Designing a minibinder against the iron donor protein CyaY

The surface that the binder covers is built from the target's first helix, the end of a later helix, the loop that follows it and the edge of a beta sheet. It is rich in aspartate and glutamate, with aromatic and aliphatic side chains among them. The target is CyaY from Candidatus Lambdaproteobacteria, and the binder is a three-helix protein of 76 residues.

Target sequence: MFAAGLIQDYFLRLDKRIYPASGLVAKAKIRGIPLEPADFVRLTKEVYDRIFDAFEDYDPDLVEAFESSDNVRITFSSGTVFVINRQRPLSQLWLATKKQGLHFNYDPDQDLWVADKTGEEFFKVLAREITQTLGQPFNF

Starting binder: PTPEELHNQVVRRVVKHLEAYSPDFVRRLEEIAAHFMRTGSLSEEQVRALERMYEDVRKEQRARRAARRFLGGGAQ

Structure prediction before any mutation:
């Protein structure tokens, strides 16, 4: 039960009209915009390719990504597994780690995938989770 | 990894680093990939071939990583 979107909605409502504490804004912006199937596949392929490119320089016994159907499975030497999944009917990417499961919508203005509950960017979340699992810095 | 995962991993790495693999290796992989795309399945013989190819792909990945670490360490 990890529902972080309420805090972002709170800040969106309050920050501009009464209290000019403008530096504290963190926002969930995009709620599920349908994508044409070909656009969804193209955009999510860019995400998948970036993931595979990032692991190219790692020892495959330490961490390795695999793709099948609509899934990417990231396996770690510890036995931990992360899953990224295309949810085609929803035009979403889903991420399941040991700590959390998040659903990401595409934000065309930023060209980013953002969590529908928290507003966090997909690669920021994934890099943090990988870093914690590897015990060493990981960036995309 | 599943047979599909194995197939996809080998194809992805070979296509990206095509020059690292012999023409015979690439031709055999293309035959396996064409069969998989046409039928949605892989025979036991094809899976065994992919397993051997995957080990070569992993060896190439480690060699590439070792070469990068050598050059990076030497460059200071």
């Amino acid at each position: 039960m990890f529902a972080a979107g309420l805090i972002q909605d709170y800040f969106l409502r309050l920050d501009k009209r009464i209290y000019p504490a403008s530096g504290l804004v963190a926002k969930a912006k995009i709620r599920g915009i349908p994508l044409e199937p070909a656009d969804f596949v193209r955009l999510t392929k860019e995400v998948y390719d970036r993931i595979f490119d990032a692991f190219e320089d790692y020892d495959p016994d330490l961490v390795e990504a695999f793709e099948s159907s609509d899934n990417v499975r990231i396996t770690f030497s510890s036995g931990t597994v992360f899953v990224i999944n295309r949810q085609r009917p929803l035009s979403q990417l889903w991420l399941a780690t040991k700590k959390q499961g998040l659903h990401f919508n595409y934000d065309p203005d930023q060209d980013l995938w953002v969590a529908d509950k928290t507003g966090e960017e997909f690669f920021k979340v994934l890099a943090r989770e990988i870093t914690q699992t590897l015990g060493q810095p990981f960036n995309f | 990894p599943t047979p599909e995962e194995l197939h996809n991993q080998v194809v992805r790495r070979v296509v990206k680093h095509l020059e690292a693999y012999s023409p015979d290796f690439v031709r055999r992989l293309e035959e396996i990939a064409a069969h998989f795309m046409r039928t949605g399945s892989l025979s036991e013989e094809q899976v065994r071939a992919l397993e051997r190819m995957y080990e070569d792909v992993r060896k190439e990945q480690r060699a590439r990583r070792a070469a990068r670490r050598f050059l990076g360490g030497g460059a200071q």

Every structure and outcome here comes from a computer model and, however plausible, has not been checked by experiment. Each variant is compared with the baseline, the best design up to that point. Replacements are always in the binder.

The variant R12L+Y54M lowers predicted affinity. In the baseline, Arg12 of binder helix 1 forms salt bridges with the target's Asp49 and Glu67 and lies against Phe52. Tyr54 of binder helix 3 hydrogen-bonds to the target's Glu64 and rests on Phe66. Leucine and methionine keep some hydrophobic bulk but cannot supply those polar interactions, and the model no longer places the binder reliably. Either replacement could be responsible.

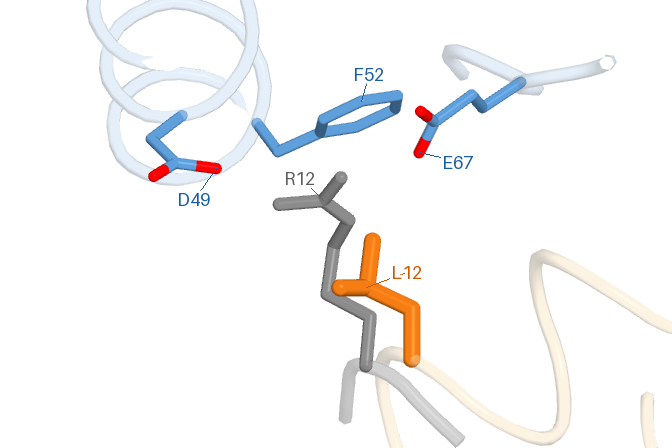
R12L beside the target's Asp49, Phe52 and Glu67, with the old side chain gray, the new one orange and target residues blue. Here and below, any dashes link polar atoms that lie close in one sampled model; the text follows the consensus of the predictions, so the two can differ.

With R65V, computed binding goes up. Arg65, late in binder helix 3, lies against the target's Asp57 and Tyr58 and hydrogen-bonds to the Asp57 backbone. Valine gives up the hydrogen bond but still touches both residues, and the binder's Arg62 gains contact with the target's Asp59. A compact side chain may cover this spot without the cost of immobilizing a long, flexible one. This variant becomes the baseline.

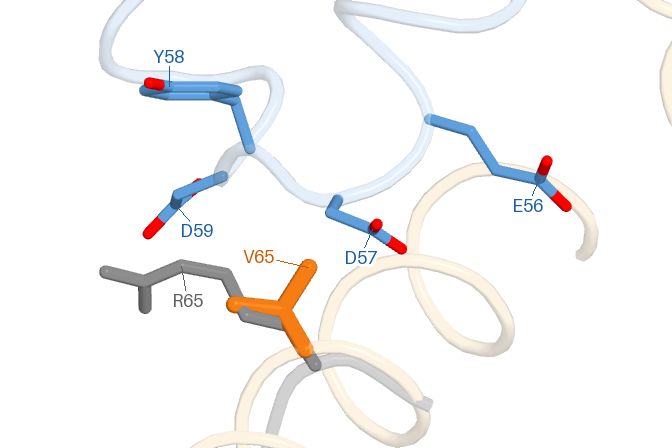
R65V near the target's Glu56, Asp57, Tyr58 and Asp59, with the old binder laid onto the new pose.

R62D is strongly disfavored by the calculation. Arg62 of binder helix 3 rests on Asp59 and Pro60 in the target's acidic loop. Aspartate loses that fit and brings a negative charge close to Asp59, so repulsion is the likely cause. Elsewhere the binder's Arg13 loses its salt bridge to the target's Glu56, and new hydrogen bonds to the Glu56 backbone do not compensate.

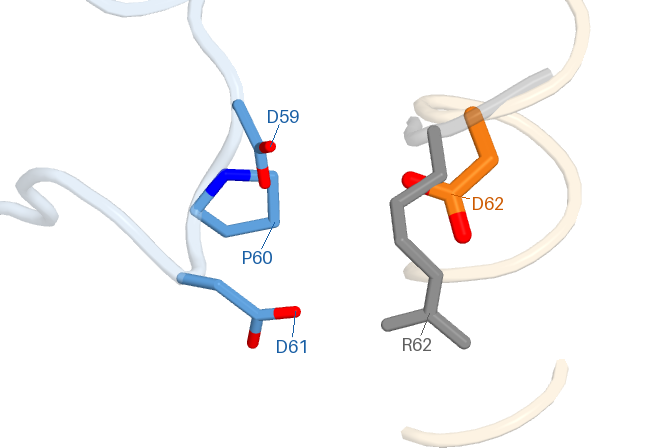
R62D with the target's Asp59, Pro60 and Asp61.

Predicted affinity falls with P1W+V15W. The binder's N-terminal Pro1 touches the target's Phe66, while Val15 in binder helix 1 touches the target's Ala4. Neither tryptophan finds a lasting contact. The binder shifts, and its Glu4 and Glu5 lose their hold on the target's Ser69 and Arg73, respectively. At least one of the large rings probably fits poorly where a small side chain used to sit.

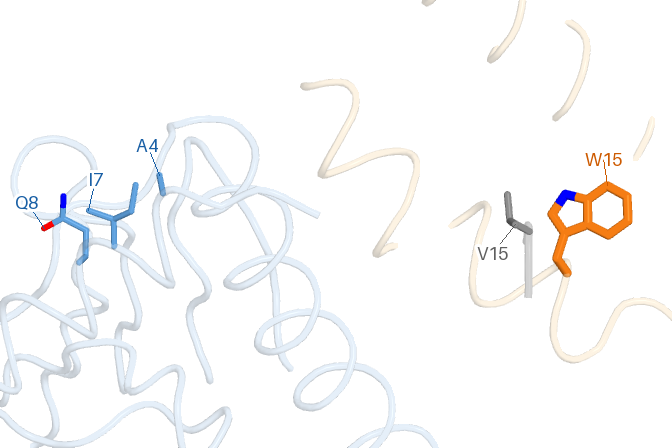
V15W with the target's Ala4, Ile7 and Gln8.

The calculation favors Q9K+R58V. Gln9 of binder helix 1 hydrogen-bonds to Glu64 and the Ala65 backbone on the target's strand. Lysine keeps the backbone bond and makes the Glu64 interaction a salt bridge. In binder helix 3, Val58 retains contact with the target's Pro60 but gives up the arginine's salt bridges to Asp61 and Glu64. In effect, Glu64 changes its positive partner. The binder's helix 2 also gains contact with the target's Ala3 and Leu6. The credit cannot be divided, and both replacements enter the baseline.

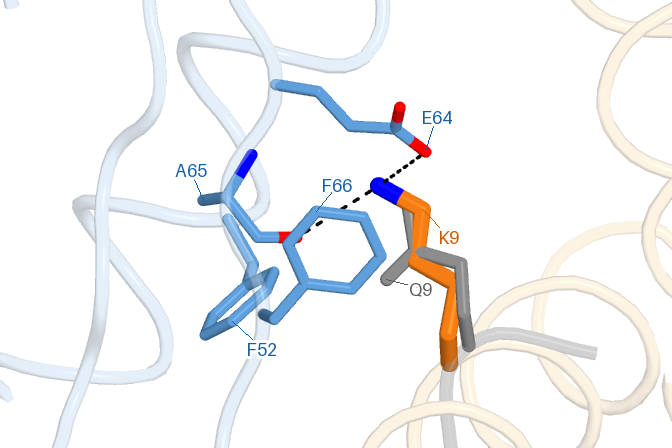
Q9K with the target's Phe52, Glu64, Ala65 and Phe66.

For E4N+R27F, computed binding drops sharply. Glu4, early in binder helix 1, lies against the target's Ser68 and hydrogen-bonds to both the side chain and backbone of Ser69. The shorter, neutral asparagine keeps only the Ser68 contact. Arg27 of binder helix 2 merely grazes the target's Ala3, and phenylalanine finds no regular partner there. The lost Ser69 bonds are the more evident explanation, though the pair does not isolate them.

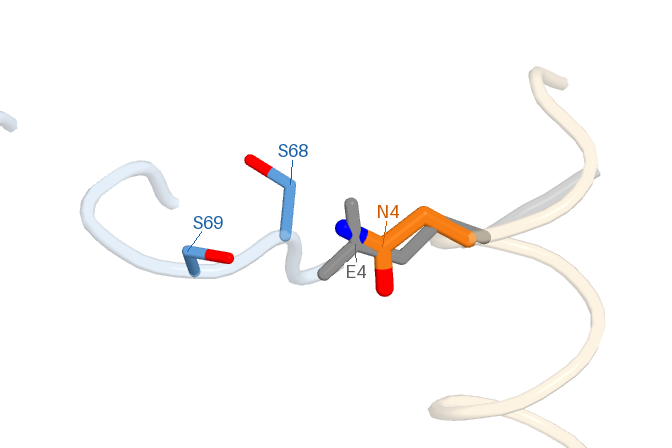
E4N with the target's Ser68 and Ser69.

E4V+R12N brings a large fall in predicted affinity. Valine at binder position 4 still touches the target's Ser68, but its side chain cannot hydrogen-bond to Ser69. At binder position 12, asparagine has neither the charge nor the reach of arginine: the salt bridges to the target's Asp49 and Glu67 disappear, and Phe11 and Phe52 are only brushed. Both losses could contribute.

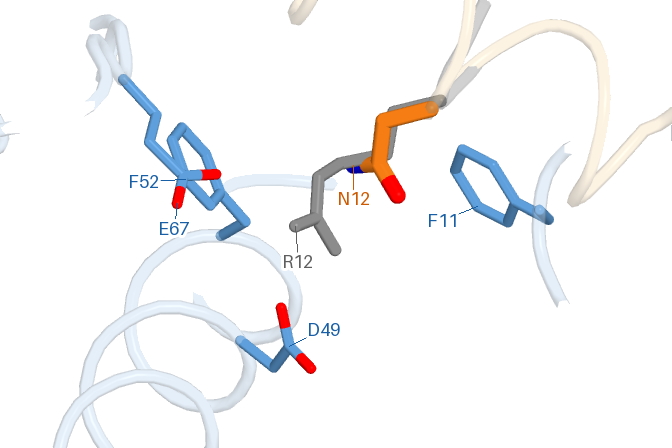
R12N with the target's Phe11, Asp49, Phe52 and Glu67.

V11M+V65R is heavily disfavored by the calculation. Val11 of binder helix 1 nestles against the target's Ile7 and Phe11, a hydrophobic patch that the longer methionine fails to hold. The restored binder Arg65 hardly reaches the target's Asp57, whereas valine covers both Asp57 and Tyr58. The binder also moves, pulling its Pro1 and Glu4 away from their partners. Methionine may be too long for the space between the helices.

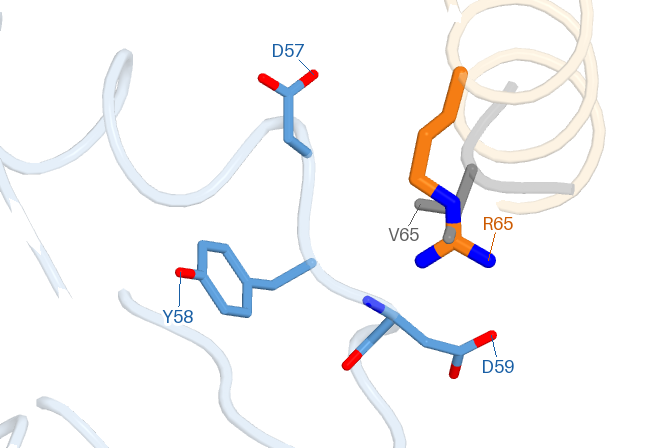
V65R with the target's Asp57, Tyr58 and Asp59.

Computed binding goes down steeply with E4N+V15R. The binder's Asn4 again lacks the bonds to the target's Ser69 and now scarcely meets Ser68. The binder's Val15 sits against Ile7, Gln8 and Phe11 of the target's first helix, and arginine makes no lasting contact in its place. Although much of the target surface is acidic, this patch is largely nonpolar and probably offers a positive charge little.

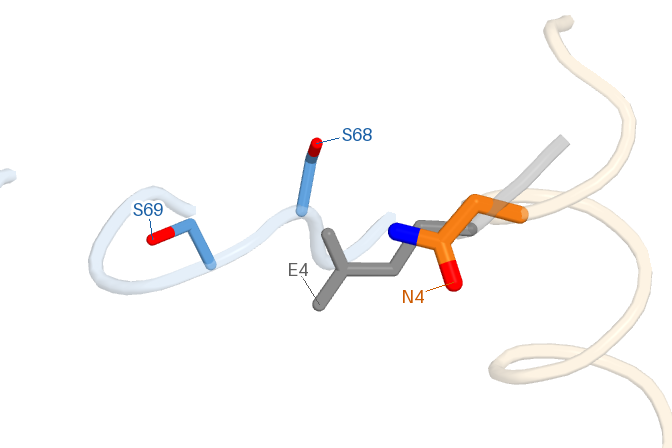
E4N with the target's Ser68 and Ser69.

With H17Y+R62Y, predicted affinity falls. His17, in the loop after binder helix 1, hydrogen-bonds to the target's Glu56, and tyrosine preserves the bond but not the close fit. At binder position 62, tyrosine stays against the target's Pro60 and exchanges a salt bridge to Asp61 for a hydrogen bond. Neutral bonding may be a poorer match for this acidic loop, though the replacement at 17 could also matter.

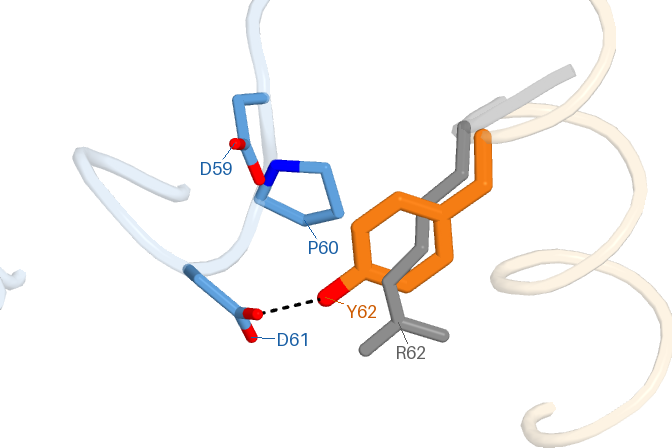
R62Y with the target's Asp59, Pro60 and Asp61.

The calculation strongly disfavors N8E+K9E. Asn8 of binder helix 1 hydrogen-bonds to the backbone of the target's Glu67, and the neighboring Lys9 pairs with the target's Glu64. The variant puts negative charges opposite these glutamates, and the model finds no dependable way to dock it. Repulsion along the strand edge is a reasonable inference.

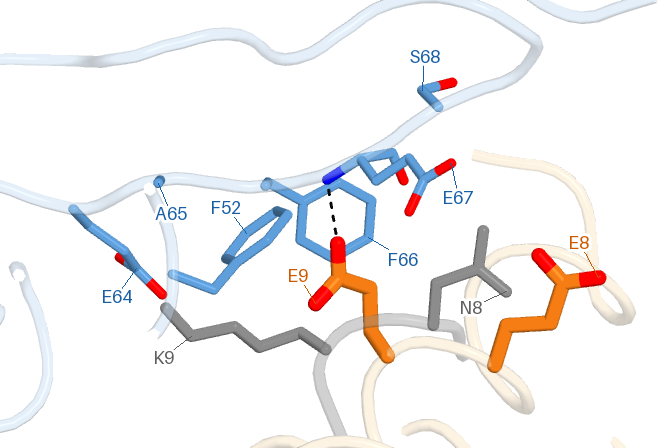
N8E+K9E with the target's Phe52 and Glu64 through Ser68.

V65R alone makes computed binding go down. The binder's arginine regains its hydrogen bond to the backbone of the target's Asp57, but loses valine's contact with Tyr58. The binder's Tyr54 also parts from the target's Phe66. This supports the preference for valine at 65. The decline is smaller than with V11M+V65R, which suggests that Met11 adds a penalty of its own.

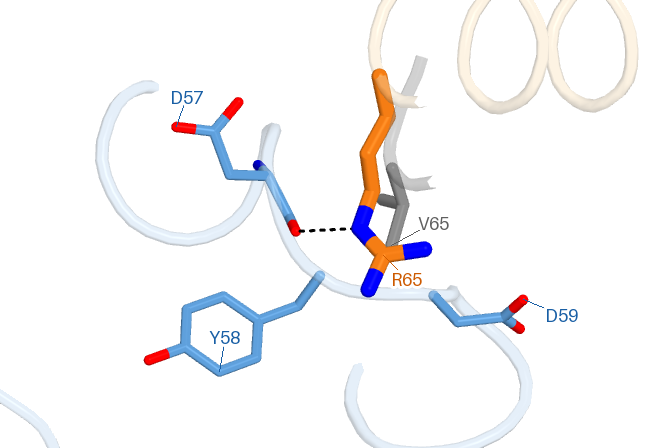
V65R with the target's Asp57, Tyr58 and Asp59.

A33M+R68K lowers predicted affinity. Ala33 of binder helix 2 just reaches the target's Tyr10, whereas methionine spreads across Leu6, Ile7 and Tyr10. Meanwhile the binder's Leu18, Val26 and Leu29 lose their contacts with that same target helix. Near the end of binder helix 3, Lys68 keeps the arginine's salt bridge to the target's Asp57. Methionine may gain its contacts by displacing its neighbors, but a cost from lysine cannot be excluded.

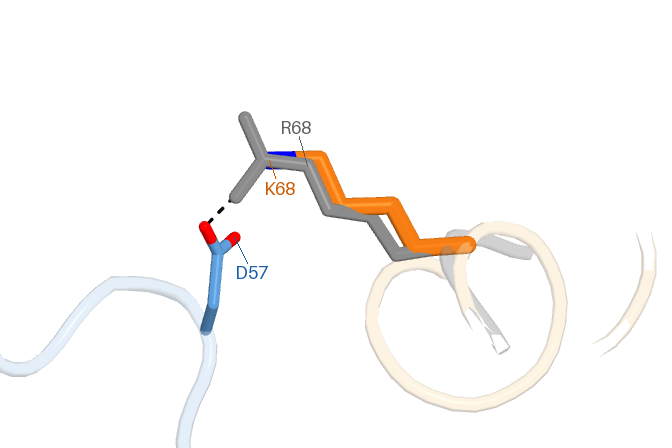
R68K with the target's Asp57.

Predicted affinity rises with V58R+Q61K, both in binder helix 3. Arg58 restores the salt bridges to the target's Asp61 and Glu64 while staying against Pro60. Lys61 keeps the glutamine's hydrogen bond to the target's Phe55 backbone, loses the one to the Tyr58 backbone, and adds contact with Glu56. More positive charge facing this acidic stretch plausibly helps, although neither replacement is tested alone. Both are carried into the baseline, undoing the earlier R58V.

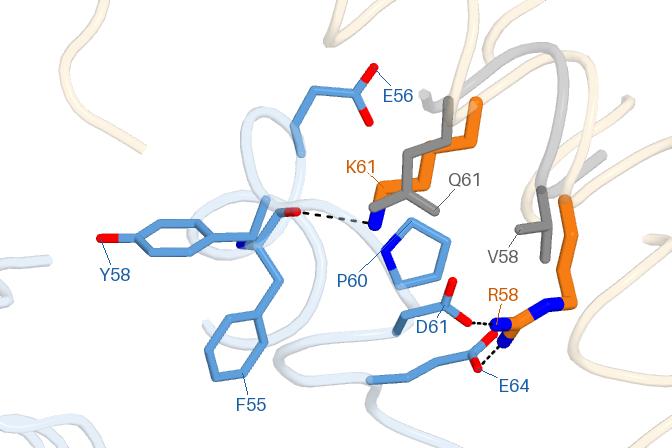
V58R+Q61K with the target's Phe55, Glu56, Tyr58, Pro60, Asp61 and Glu64.

E4F sends computed binding far down. Phenylalanine touches the target's Ser68 and Ser69, but the glutamate's hydrogen bonds to Ser69 are gone. As a single replacement, it shows that binder position 4 matters in its own right. Asparagine, valine and phenylalanine all lose these bonds, so the site appears to need an acceptor with glutamate's reach.

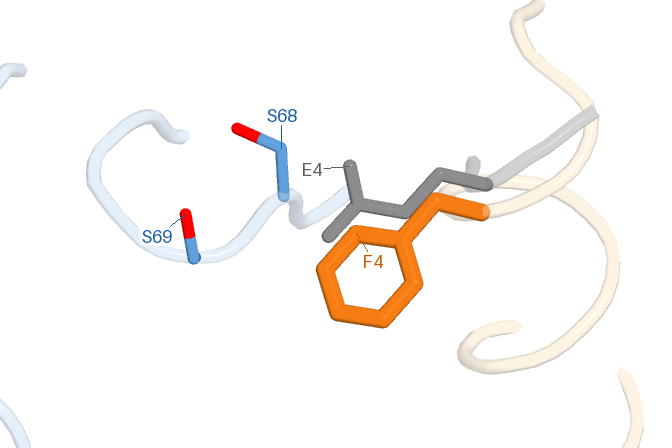
E4F with the target's Ser68 and Ser69.

K9N leaves predicted affinity about where it was. Asparagine at binder position 9 gives up the salt bridge to the target's Glu64, keeps the Phe66 contact and the bond to the Ala65 backbone, and adds a bond to the Glu67 backbone. Hydrogen bonding along the strand can apparently stand in for the charge pair, perhaps because the binder's Arg58 also engages Glu64. The baseline keeps Lys9.

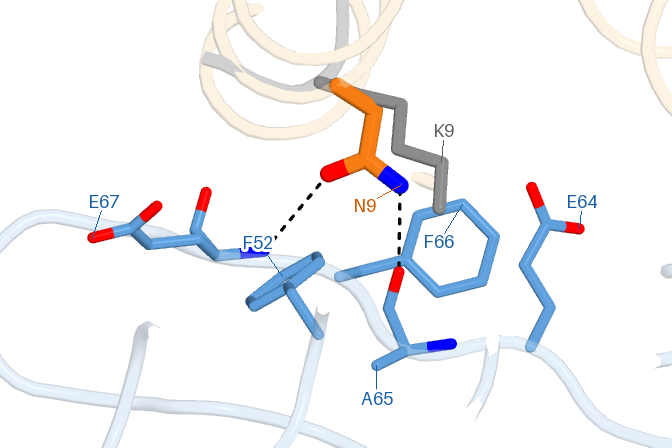
K9N with the target's Phe52 and Glu64 through Glu67.

R12D+R62F is disfavored by a wide margin in the calculation. The binder's Asp12 has no stable partner where arginine bridged the target's Asp49 and Glu67. The binder's Phe62 touches the target's Asp59 but loses the Pro60 contact and the Asp61 salt bridge. The binder settles in a different position, probably because both helices have lost a positive anchor.

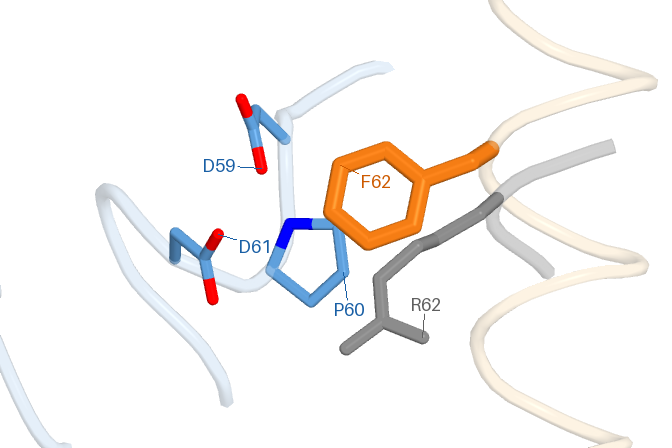
R62F with the target's Asp59, Pro60 and Asp61.

Computed binding is essentially unchanged by T39V. Neither threonine nor the similarly sized valine at this position in binder helix 2 makes sustained contact with the target, so removing the hydroxyl has little to affect. The baseline keeps Thr39.

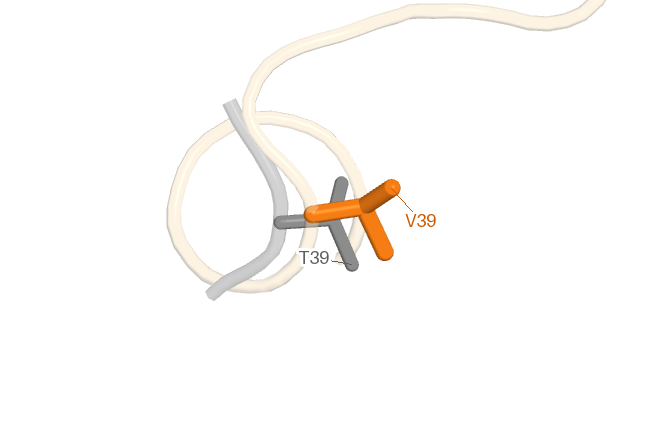
T39V, with no target residue close enough to be drawn.

With R12D+R13I, predicted affinity falls a long way. The binder's Asp12 loses the arginine's salt bridges and sits near the like charge of the target's Glu56. Next to it in binder helix 1, isoleucine cannot replace the salt bridge from Arg13 to Glu56. The binder's Lys9 also loses its pairing with the target's Glu64. A new salt bridge from the binder's Arg62 to the target's Asp59 does not offset what looks like a charge mismatch along helix 1.

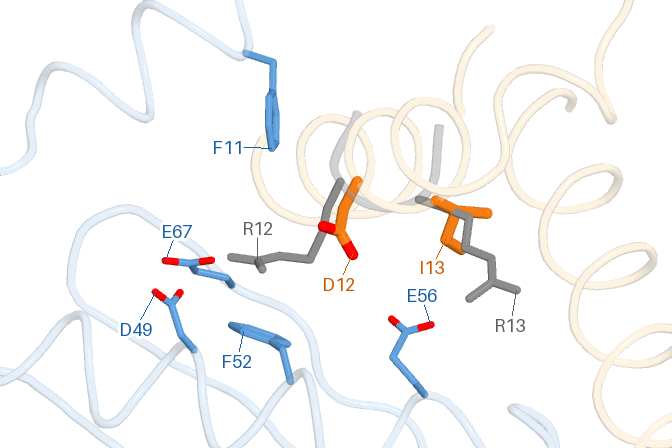
R12D+R13I with the target's Phe11, Asp49, Phe52, Glu56 and Glu67.

The best design overall is the baseline established by V58R+Q61K, which differs from the start by Q9K+Q61K+R65V. Its predicted binding is far better than that of the starting binder, and the model places its interface with confidence.

Final binder: PTPEELHNKVVRRVVKHLEAYSPDFVRRLEEIAAHFMRTGSLSEEQVRALERMYEDVRKEKRARVAARRFLGGGAQ

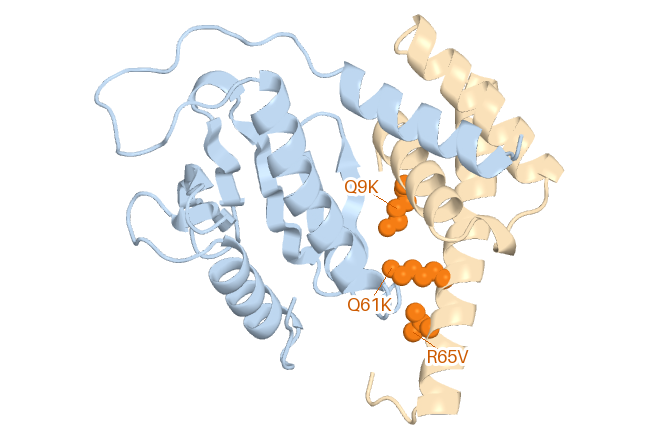
The whole final complex, with the target pale blue, the binder pale orange and the side chains that differ from the start as orange spheres.

The predictions favor a binder that meets the target's acidic residues with long, positive side chains. In helix 1, Arg12 reaches the target's Asp49 and Glu67, while Arg13 pairs with Glu56. Every variant lacking Arg12 fares worse, though each carries another replacement too. In helix 3, Arg58, Lys61 and Arg62 surround the target's Pro60 and its acidic neighbors, and Arg68 pairs with Asp57.

Other sites call for different chemistry. The calculation favors glutamate at binder position 4 for hydrogen bonding to the target's Ser69, and lysine or asparagine at 9 along the strand edge, where the binder's Asn8 and Tyr54 also form hydrogen bonds. It prefers valine to arginine at 65, against the target's Asp57 and Tyr58. Less directly, it favors small nonpolar side chains at 11, 15 and 33, facing the target's first helix. The changes to avoid, according to the model, are negative charge at binder position 62 and probably at 8, 9 and 12, loss of the Ser69 hydrogen bonds, and added bulk where small side chains already fit.